The target is outer membrane protein assembly factor BamE from Rhodocytophaga.

Target sequence: MKYGLLLGLVLLCACSDSKTFVNFDHQLWQQDKMACQGIRSKLAVDFENIRRELLGYSQQDIIDVLGKPDIQLLSERTQKFYVYFIETGSQCKGDTGNSKAKTVSVRFNAMGLASEIIYAQGKPL

Starting nanobody, numbered sequentially along the chain: QVQLVESGGGLVQVGGSLRLSCVVSGSFDDSNVVGWYRQAPGKRREMVADILPNGKTLYAGSVKGRFTISRDNAKKTSYLQMNNVKPEDTGVYYCRLLADRFYWGQGTQVTVSS

Predicted starting complex, target first:
Amino acid sequence: MKYGLLLGLVLLCACSDSKTFVNFDHQLWQQDKMACQGIRSKLAVDFENIRRELLGYSQQDIIDVLGKPDIQLLSERTQKFYVYFIETGSQCKGDTGNSKAKTVSVRFNAMGLASEIIYAQGKPL
Amino acid sequence: QVQLVESGGGLVQVGGSLRLSCVVSGSFDDSNVVGWYRQAPGKRREMVADILPNGKTLYAGSVKGRFTISRDNAKKTSYLQMNNVKPEDTGVYYCRLLADRFYWGQGTQVTVSS
Repeated sequence: MKYGLLLGLVLLCACSDSKTFVNFDHQLWQQDKMACQGIRSKLAVDFENIRRELLGYSQQDIIDVLGKPDIQLLSERTQKFYVYFIETGSQCKGDTGNSKAKTVSVRFNAMGLASEIIYAQGKPL
Repeated sequence: QVQLVESGGGLVQVGGSLRLSCVVSGSFDDSNVVGWYRQAPGKRREMVADILPNGKTLYAGSVKGRFTISRDNAKKTSYLQMNNVKPEDTGVYYCRLLADRFYWGQGTQVTVSS
């Protein structure tokens, strides 16, 4: 009898997408980098439905759901932000830093956990 | 009003092939995201494949190299070609369209027999 097969099955279950949401198409969101294909704007309602649920997520958990941030910021008080464009704008033509297109920003606390998730026009203050 | 109708599901032997079709009523062009999703018994619905507006195709890792998504805008139809099917491919297959919002078909059953 092959006892090692059962241990391998347990490990596979531990790799599930437990941090993602059935009501949010994270793969489409992630493919629309900087919102330049217009897909993220169509996902905006679904994102609002999960936005509060992302509080307490680690930086890697946020990346697993939302992908690499379009902009990473470190504030003067050493607060880390992951910024995601939701709408098309001048960032799609290379003007990422000055774009006023709608964004969502994830702020991480000192323990590296998502503590605030807010909308803005462009980068957060 | 957009409606999606899947067809082509059924029983297929392991290692066999099956082609699913999804006919779209209403507008269907390159600005839409069109995709196929599946739900196996006791599991969550998962992405199988998508075609993005820029024509890029996406596949779940479990089907990459075996399945091919395509579209025919003139026929308002999306296809999923399933080759070398495995028992884990068994489930209900749903066509999905992202236009102004998401639209789903009713699903077609695919059963892979050993």

The structures and binding changes described here all come from a computational model, and none has been observed in an experiment.

Step 1. What is the verdict on Asn54Thr?

Prediction: Beneficial. The binder's Asn54, in CDR2, only grazes Gln37 in a target loop, and the shorter threonine has no steady contact with the target. The new contacts appear elsewhere: the binder's Met47 packs against target Asp25, its Leu58 reaches target Leu28, and its Tyr59 forms a backbone hydrogen bond with target Gln27. The benefit may therefore be indirect, arising from how the surrounding surface settles. Asn54Thr is carried forward, and this design becomes the baseline, the best so far, on which the next mutation is made.

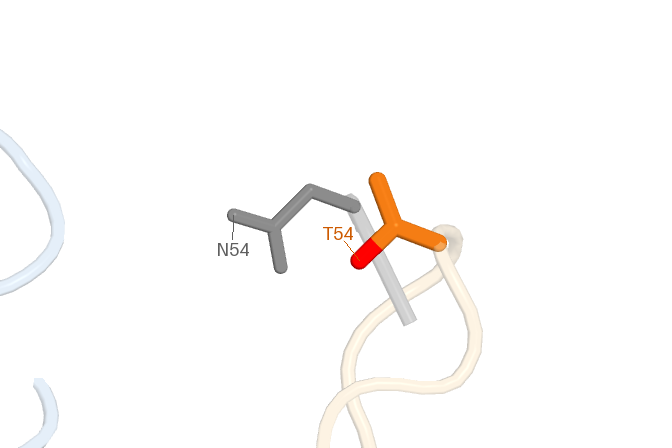
Asn54Thr, with the old binder laid onto the new pose, the old side chain in gray and the new in orange; target residues, blue in these close-ups, are too distant to be drawn here. These views use one predicted model apiece and draw its polar contacts as dashes; the text goes by what most predictions agree on, which may be fewer bonds.

Step 2. Should I prioritize Leu52Phe when choosing which binders to make?

Prediction: No, deprioritize it; binding falls sharply. The binder's Leu52, in CDR2, packs against Gln31 on a target helix. Glutamine has a polar tip, but its methylene groups offer a surface that leucine can rest on. With phenylalanine, the model finds no reliable way to place the binder. A larger, rigid ring may not fit the same space, even though it is also hydrophobic. Leu52 stays.

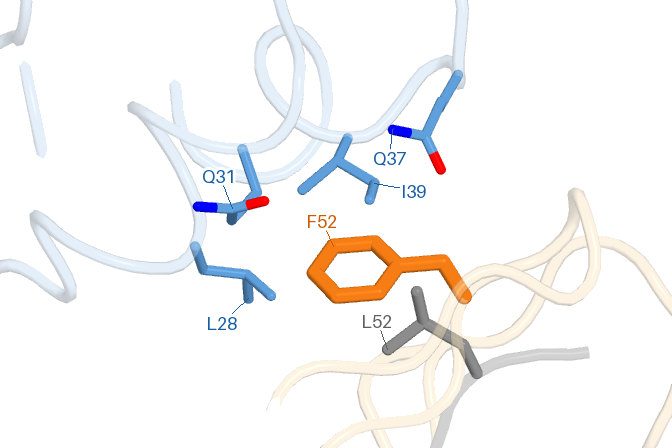
Leu52Phe, shown with target Leu28, Gln31, Gln37 and Ile39.

Step 3. How does binding shift, if at all, with Leu98Ile?

Prediction: It shifts far downward. In the baseline, the binder's Leu98 in CDR3 lies against Ile39 and Lys42, both helical residues of the target. The isoleucine variant has no dependable bound arrangement. The two side chains have the same atoms, but isoleucine branches next to the backbone, which changes its reach and the conformations it allows. This suggests that shape matters here as well as hydrophobicity. Leu98 is kept.

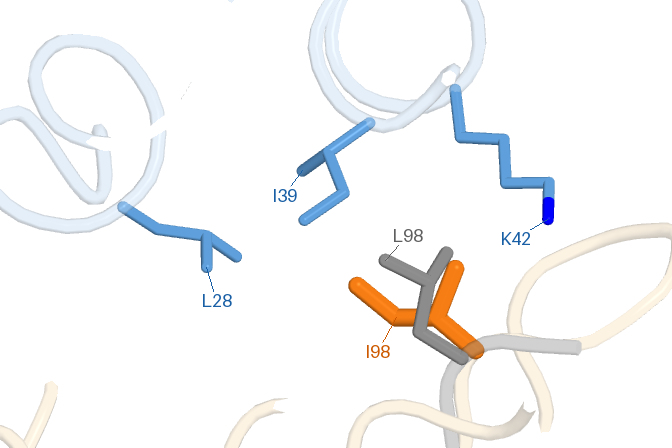
Leu98Ile, shown with target Leu28, Ile39 and Lys42.

Step 4. With Phe102Asp, would you call the result a stronger or weaker binder?

Prediction: Much weaker. The binder's Phe102, in CDR3, rests on target Lys42 and Leu43. Aspartate might seem a natural partner for the lysine, yet the model cannot settle on a complex. The likely cost is the loss of a broad nonpolar face against Leu43, which a short, charged side chain cannot replace. The baseline is unchanged.

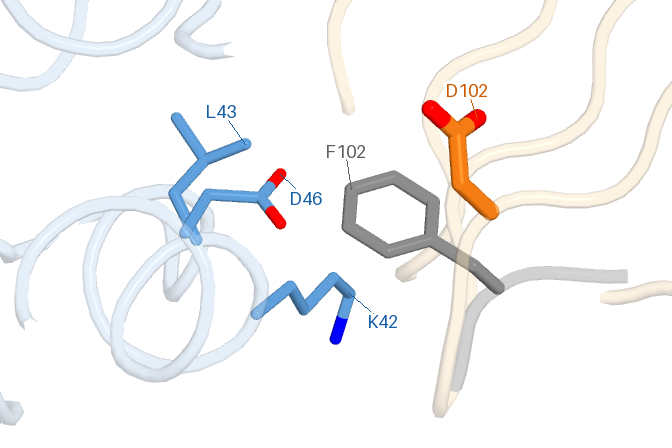
Phe102Asp, shown with target Lys42, Leu43 and Asp46.

Step 5. Does Arg96Asn weaken binding?

Prediction: Yes, severely. The binder's Arg96, in CDR3, forms a salt bridge with Asp25 in a target loop. Asparagine can make hydrogen bonds, but it is neutral and much shorter, and the variant's placement on the target becomes uncertain. Losing both the charge and the reach toward Asp25 is a plausible cause. Arg96 stays.

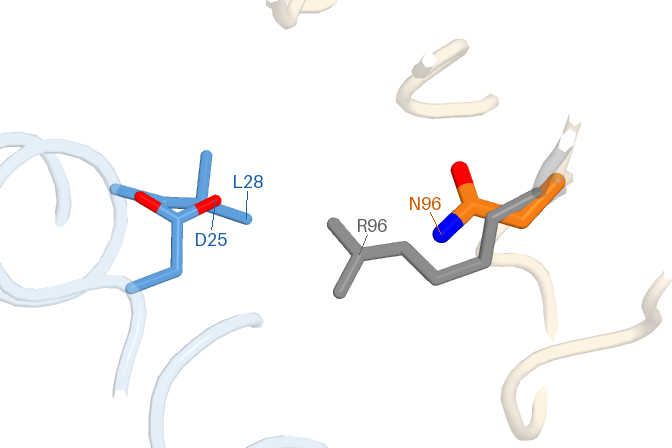
Arg96Asn, with the variant laid onto the earlier design's pose, beside target Asp25 and Leu28.

Step 6. Does Arg96His impair binding to the target?

Prediction: Yes, binding is badly impaired. The arginine that pairs with target Asp25 is again removed, and again no trustworthy complex emerges. Histidine is often grouped with the basic residues, but it is shorter than arginine and mostly uncharged at neutral pH, so it is probably a poor partner for this aspartate. The mutation is dropped.

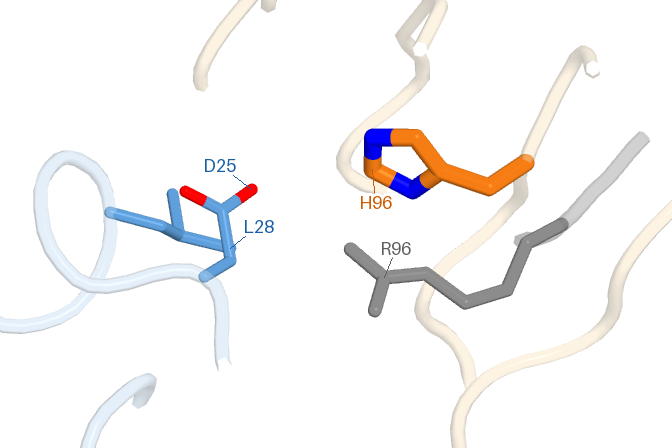
Arg96His, shown with target Asp25 and Leu28.

Step 7. What is the verdict on Tyr59Pro + Arg96Lys?

Prediction: Detrimental. Both contacts survive: the binder's Pro59, in CDR2, keeps the backbone hydrogen bond with target Gln27, and its Lys96 still forms a salt bridge with target Asp25. The contacts alone thus do not explain the decline. Proline restricts the backbone, and lysine offers fewer hydrogen-bonding options than arginine, but this step cannot apportion the cost between them. Neither mutation is kept.

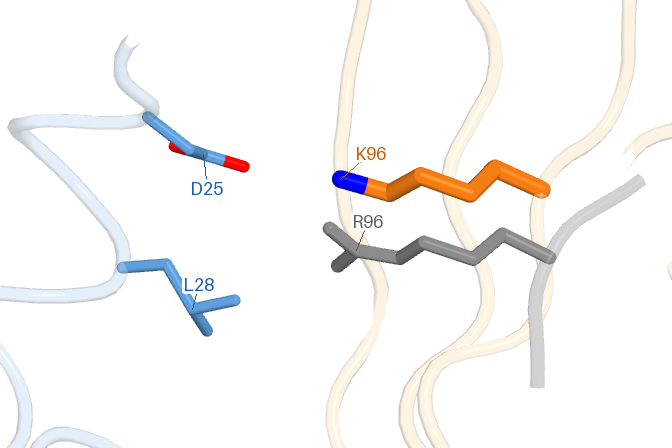
The Arg96Lys mutation of this pair, shown with target Asp25 and Leu28.

Step 8. Should I prioritize Tyr59Phe + Phe102Glu?

Prediction: No, deprioritize the pair; binding drops steeply. In the baseline, the binder's Tyr59 has its backbone hydrogen bond with target Gln27, while its Phe102 covers target Lys42 and Leu43. The double mutant cannot be positioned with confidence. Tyr59Phe removes only a hydroxyl group, whereas Phe102Glu trades a ring for an acid, much as in step 4. That makes position 102 the likelier cause, although the two mutations are not separated. The baseline stands.

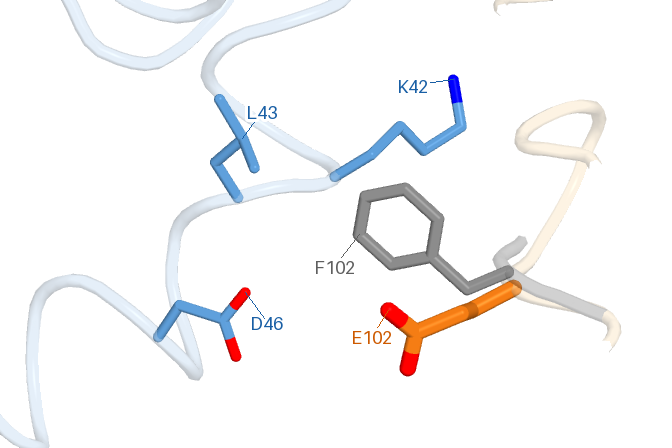
The Phe102Glu mutation of this pair, with the variant laid onto the earlier design's pose, beside target Lys42, Leu43 and Asp46.

Step 9. Can you tell me how binding shifts, if at all, with Leu52Tyr?

Prediction: It shifts strongly downward. Tyrosine's hydroxyl could in principle form a hydrogen bond with target Gln31, on which the binder's Leu52 rests, but the model yields no convincing complex. Together with Leu52Phe, this suggests that the site accommodates an aromatic ring poorly, with or without a polar tip. Leu52 is retained.

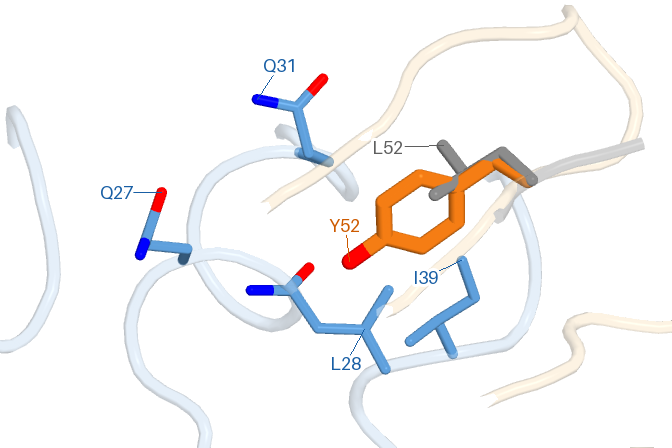
Leu52Tyr, with the variant laid onto the earlier design's pose, beside target Gln27, Leu28, Gln31 and Ile39.

Step 10. If Ala99Val is made, is the result a stronger or weaker binder?

Prediction: Stronger. The binder's residue 99, in CDR3, only brushes target Lys42 as either alanine or valine, but the binder as a whole shifts on the target. Its Ser31 gains a backbone hydrogen bond with Lys42, and its Val33 and Pro53 pack against target Ile39. Meanwhile, binder Glu46 leaves target Val22, and binder Met47 and Asp50 lose their proximity to target Asp25.

Parting Asp50 from Asp25 should ease the repulsion between like charges. Valine may act by altering the conformation of CDR3, favoring a position with better packing on Ile39 and less charge conflict. The baseline now carries Asn54Thr + Ala99Val.

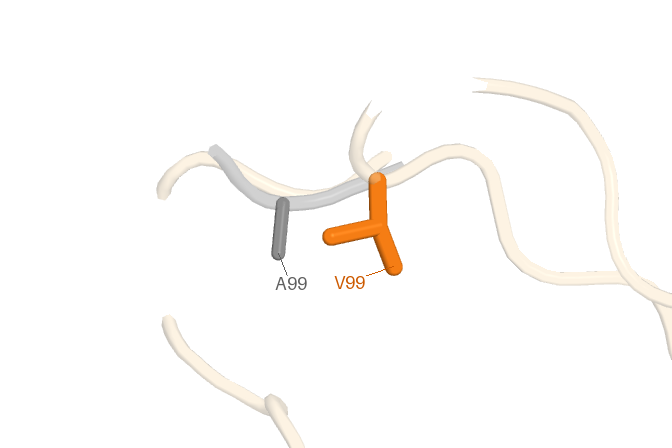
Ala99Val, with no target residue close enough to be drawn.

Step 11. Does Arg96Lys on its own weaken binding?

Prediction: Yes, greatly. The binder's Arg96 still pairs with target Asp25 in the new baseline, and with lysine the model loses confidence in where the binder sits. Lysine does make the salt bridge in step 7, on the earlier baseline, but that design also fares worse. Positive charge alone appears insufficient. Arginine's longer reach and flat guanidinium group, which can engage both oxygens of a carboxylate, may be what suits this site. Arg96 stays.

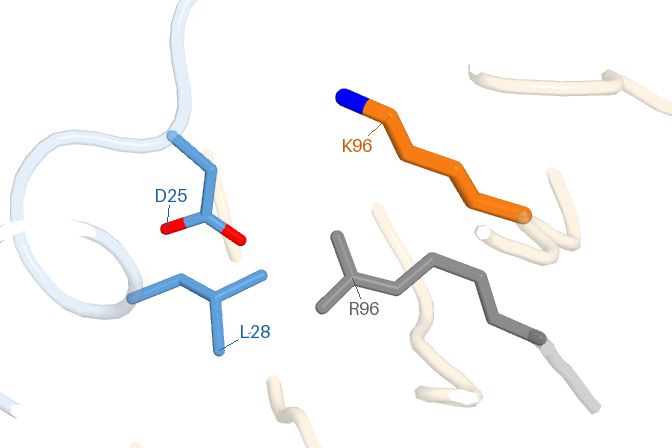
Arg96Lys, shown with target Asp25 and Leu28.

Step 12. Does Phe102Lys impair binding?

Prediction: Yes, binding is heavily impaired. In this baseline, the binder's Phe102 packs against target Asp25, Leu28 and Leu43. Lysine gives up that packing and forms a salt bridge with Asp46 on a target helix. Elsewhere, binder Ser31, Pro53 and Thr54 lose their contacts with target Lys42, Ile39 and Gln37, respectively, and binder Asp50 again comes close to the like-charged target Asp25.

Binder Arg44 and Leu52 do pick up packing on target Val22 and Leu28, respectively. Evidently neither this nor the new salt bridge makes up for the losses. As with the acidic replacements, removing the ring from a nonpolar patch is the likely problem. Phe102 is kept.

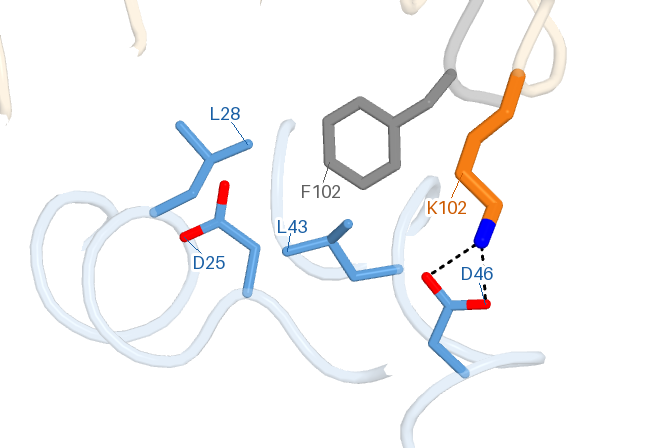
Phe102Lys, shown with target Asp25, Leu28, Leu43 and Asp46.

Step 13. What is the verdict on Val33Met + Leu52Val?

Prediction: Highly detrimental. The binder's Val33, in CDR1, sits against target Leu28 and Ile39, and its Leu52 against target Gln31. With both changed, no credible bound arrangement is found. The longer methionine could crowd the first site, the shorter valine could leave a gap at the second, or both could happen. Neither mutation is tested alone, and neither is carried forward.

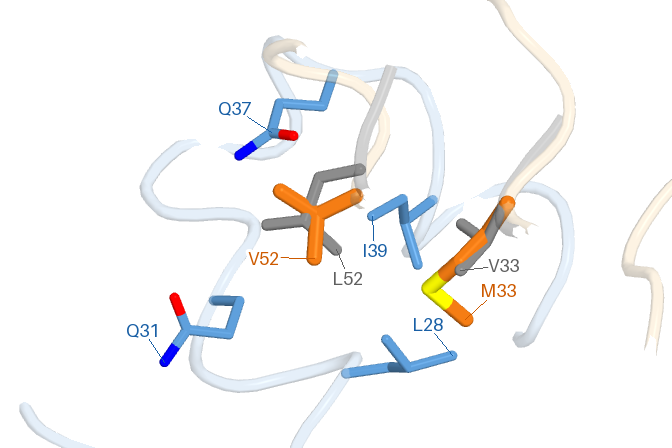
Val33Met + Leu52Val, with the variant laid onto the earlier design's pose, beside target Leu28, Gln31, Gln37 and Ile39.

Step 14. Should I prioritize Asn32Asp?

Prediction: No particular reason; binding is about the same. The binder's residue 32, in CDR1, makes only glancing contact with target Lys42 before and after, and the added negative charge produces no salt bridge. Binder Val99 gains a backbone hydrogen bond with Lys42, while binder Phe102 loses its packing on target Asp25, changes that may roughly cancel. The baseline keeps Asn32.

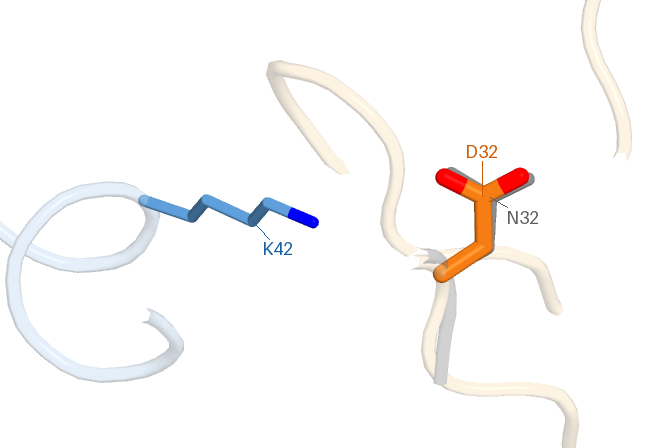
Asn32Asp, shown with target Lys42.

Step 15. How does binding shift, if at all, with Leu58Val?

Prediction: It shows no real shift. The binder's Leu58, in CDR2, packs against target Gln31, which the shorter valine only just reaches. This packing seems to contribute little, perhaps because binder Leu52 also covers Gln31. With nothing gained, Leu58 stays.

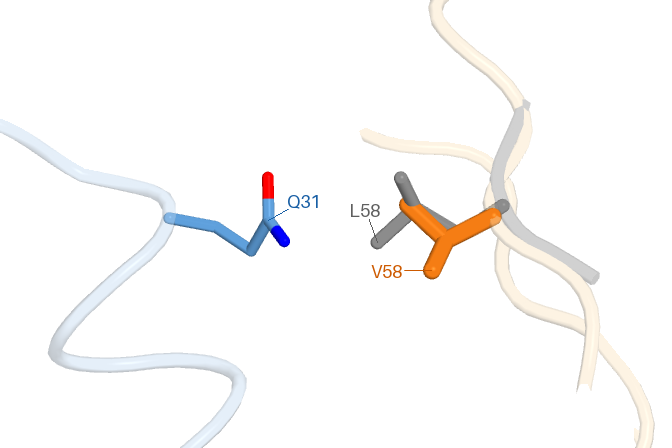
Leu58Val, shown with target Gln31.

Step 16. Would Thr54Asn + Thr57Lys make a stronger or weaker binder?

Prediction: Stronger. Both positions lie in the binder's CDR2. In this baseline Thr54 packs against target Gln37, and asparagine keeps that packing while adding a backbone hydrogen bond. Residue 57 has no steady target contact as either threonine or lysine. The new bond is a plausible contributor, but an indirect effect of Lys57 cannot be excluded, so the credit belongs to the pair.

Thr54Asn reverses step 1, where asparagine scarcely reaches Gln37. The binder has shifted since then, which suggests that the value of this residue depends on its surroundings. Both mutations are kept.

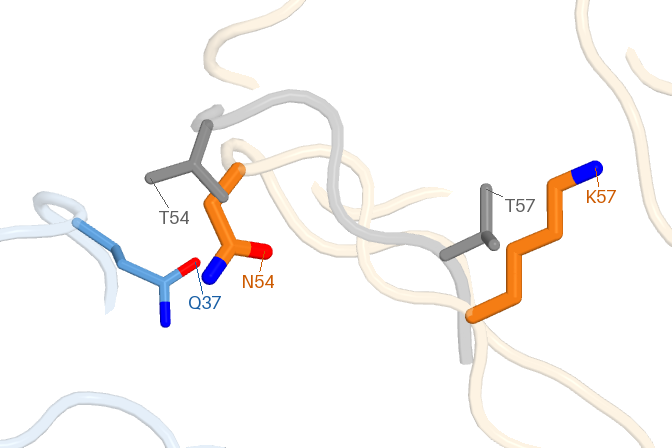
Thr54Asn + Thr57Lys, shown with target Gln37.

The design from step 16 is the best overall. It differs from the starting nanobody by Thr57Lys + Ala99Val, has a confidently modelled interface and is predicted to bind far better.

Final sequence: QVQLVESGGGLVQVGGSLRLSCVVSGSFDDSNVVGWYRQAPGKRREMVADILPNGKKLYAGSVKGRFTISRDNAKKTSYLQMNNVKPEDTGVYYCRLLVDRFYWGQGTQVTVSS

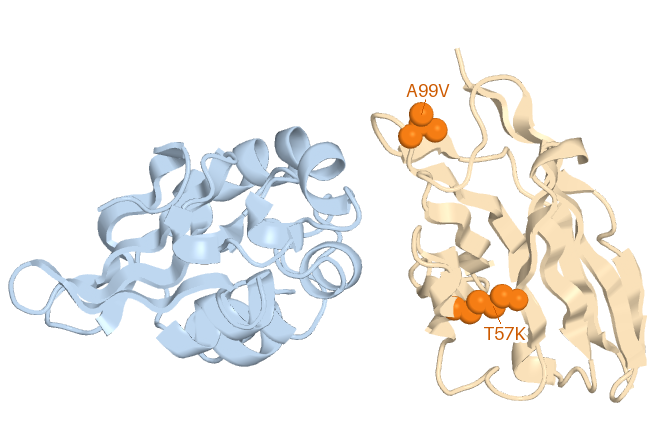
The final complex, with the target in pale blue, the binder in pale orange and the side chains that differ from the start as orange spheres.

For this target, the predictions favor a close nonpolar fit to the helical residues Leu28, Ile39 and Leu43, alongside a salt bridge to Asp25. In the binder's CDR3, that means arginine at 96 for Asp25, leucine at 98 against Lys42 and Leu43, and phenylalanine at 102 against Asp25, Leu28 and Leu43. Valine is favored over alanine at 99, apparently for its effect on how the binder sits.

In CDR1, the favored design has a compact Val33 against target Leu28 and Ile39, and a backbone hydrogen bond from Ser31 to target Lys42. In CDR2, Leu52 packs on target Gln31 and Lys56 forms a hydrogen bond with it, while Pro53 lies against target Gln37 and Ile39. Asn54, favored here together with Lys57, adds a backbone hydrogen bond with Gln37. Binder positions 32 and 58 tolerate the conservative changes tried.

The predictions argue against aromatic rings at binder position 52, charged side chains at 102, and combining methionine at 33 with valine at 52. They also hint that binder Asp50 is best kept away from target Asp25. Even close substitutes, such as lysine for Arg96 or isoleucine for Leu98, are predicted to cost much of the binding.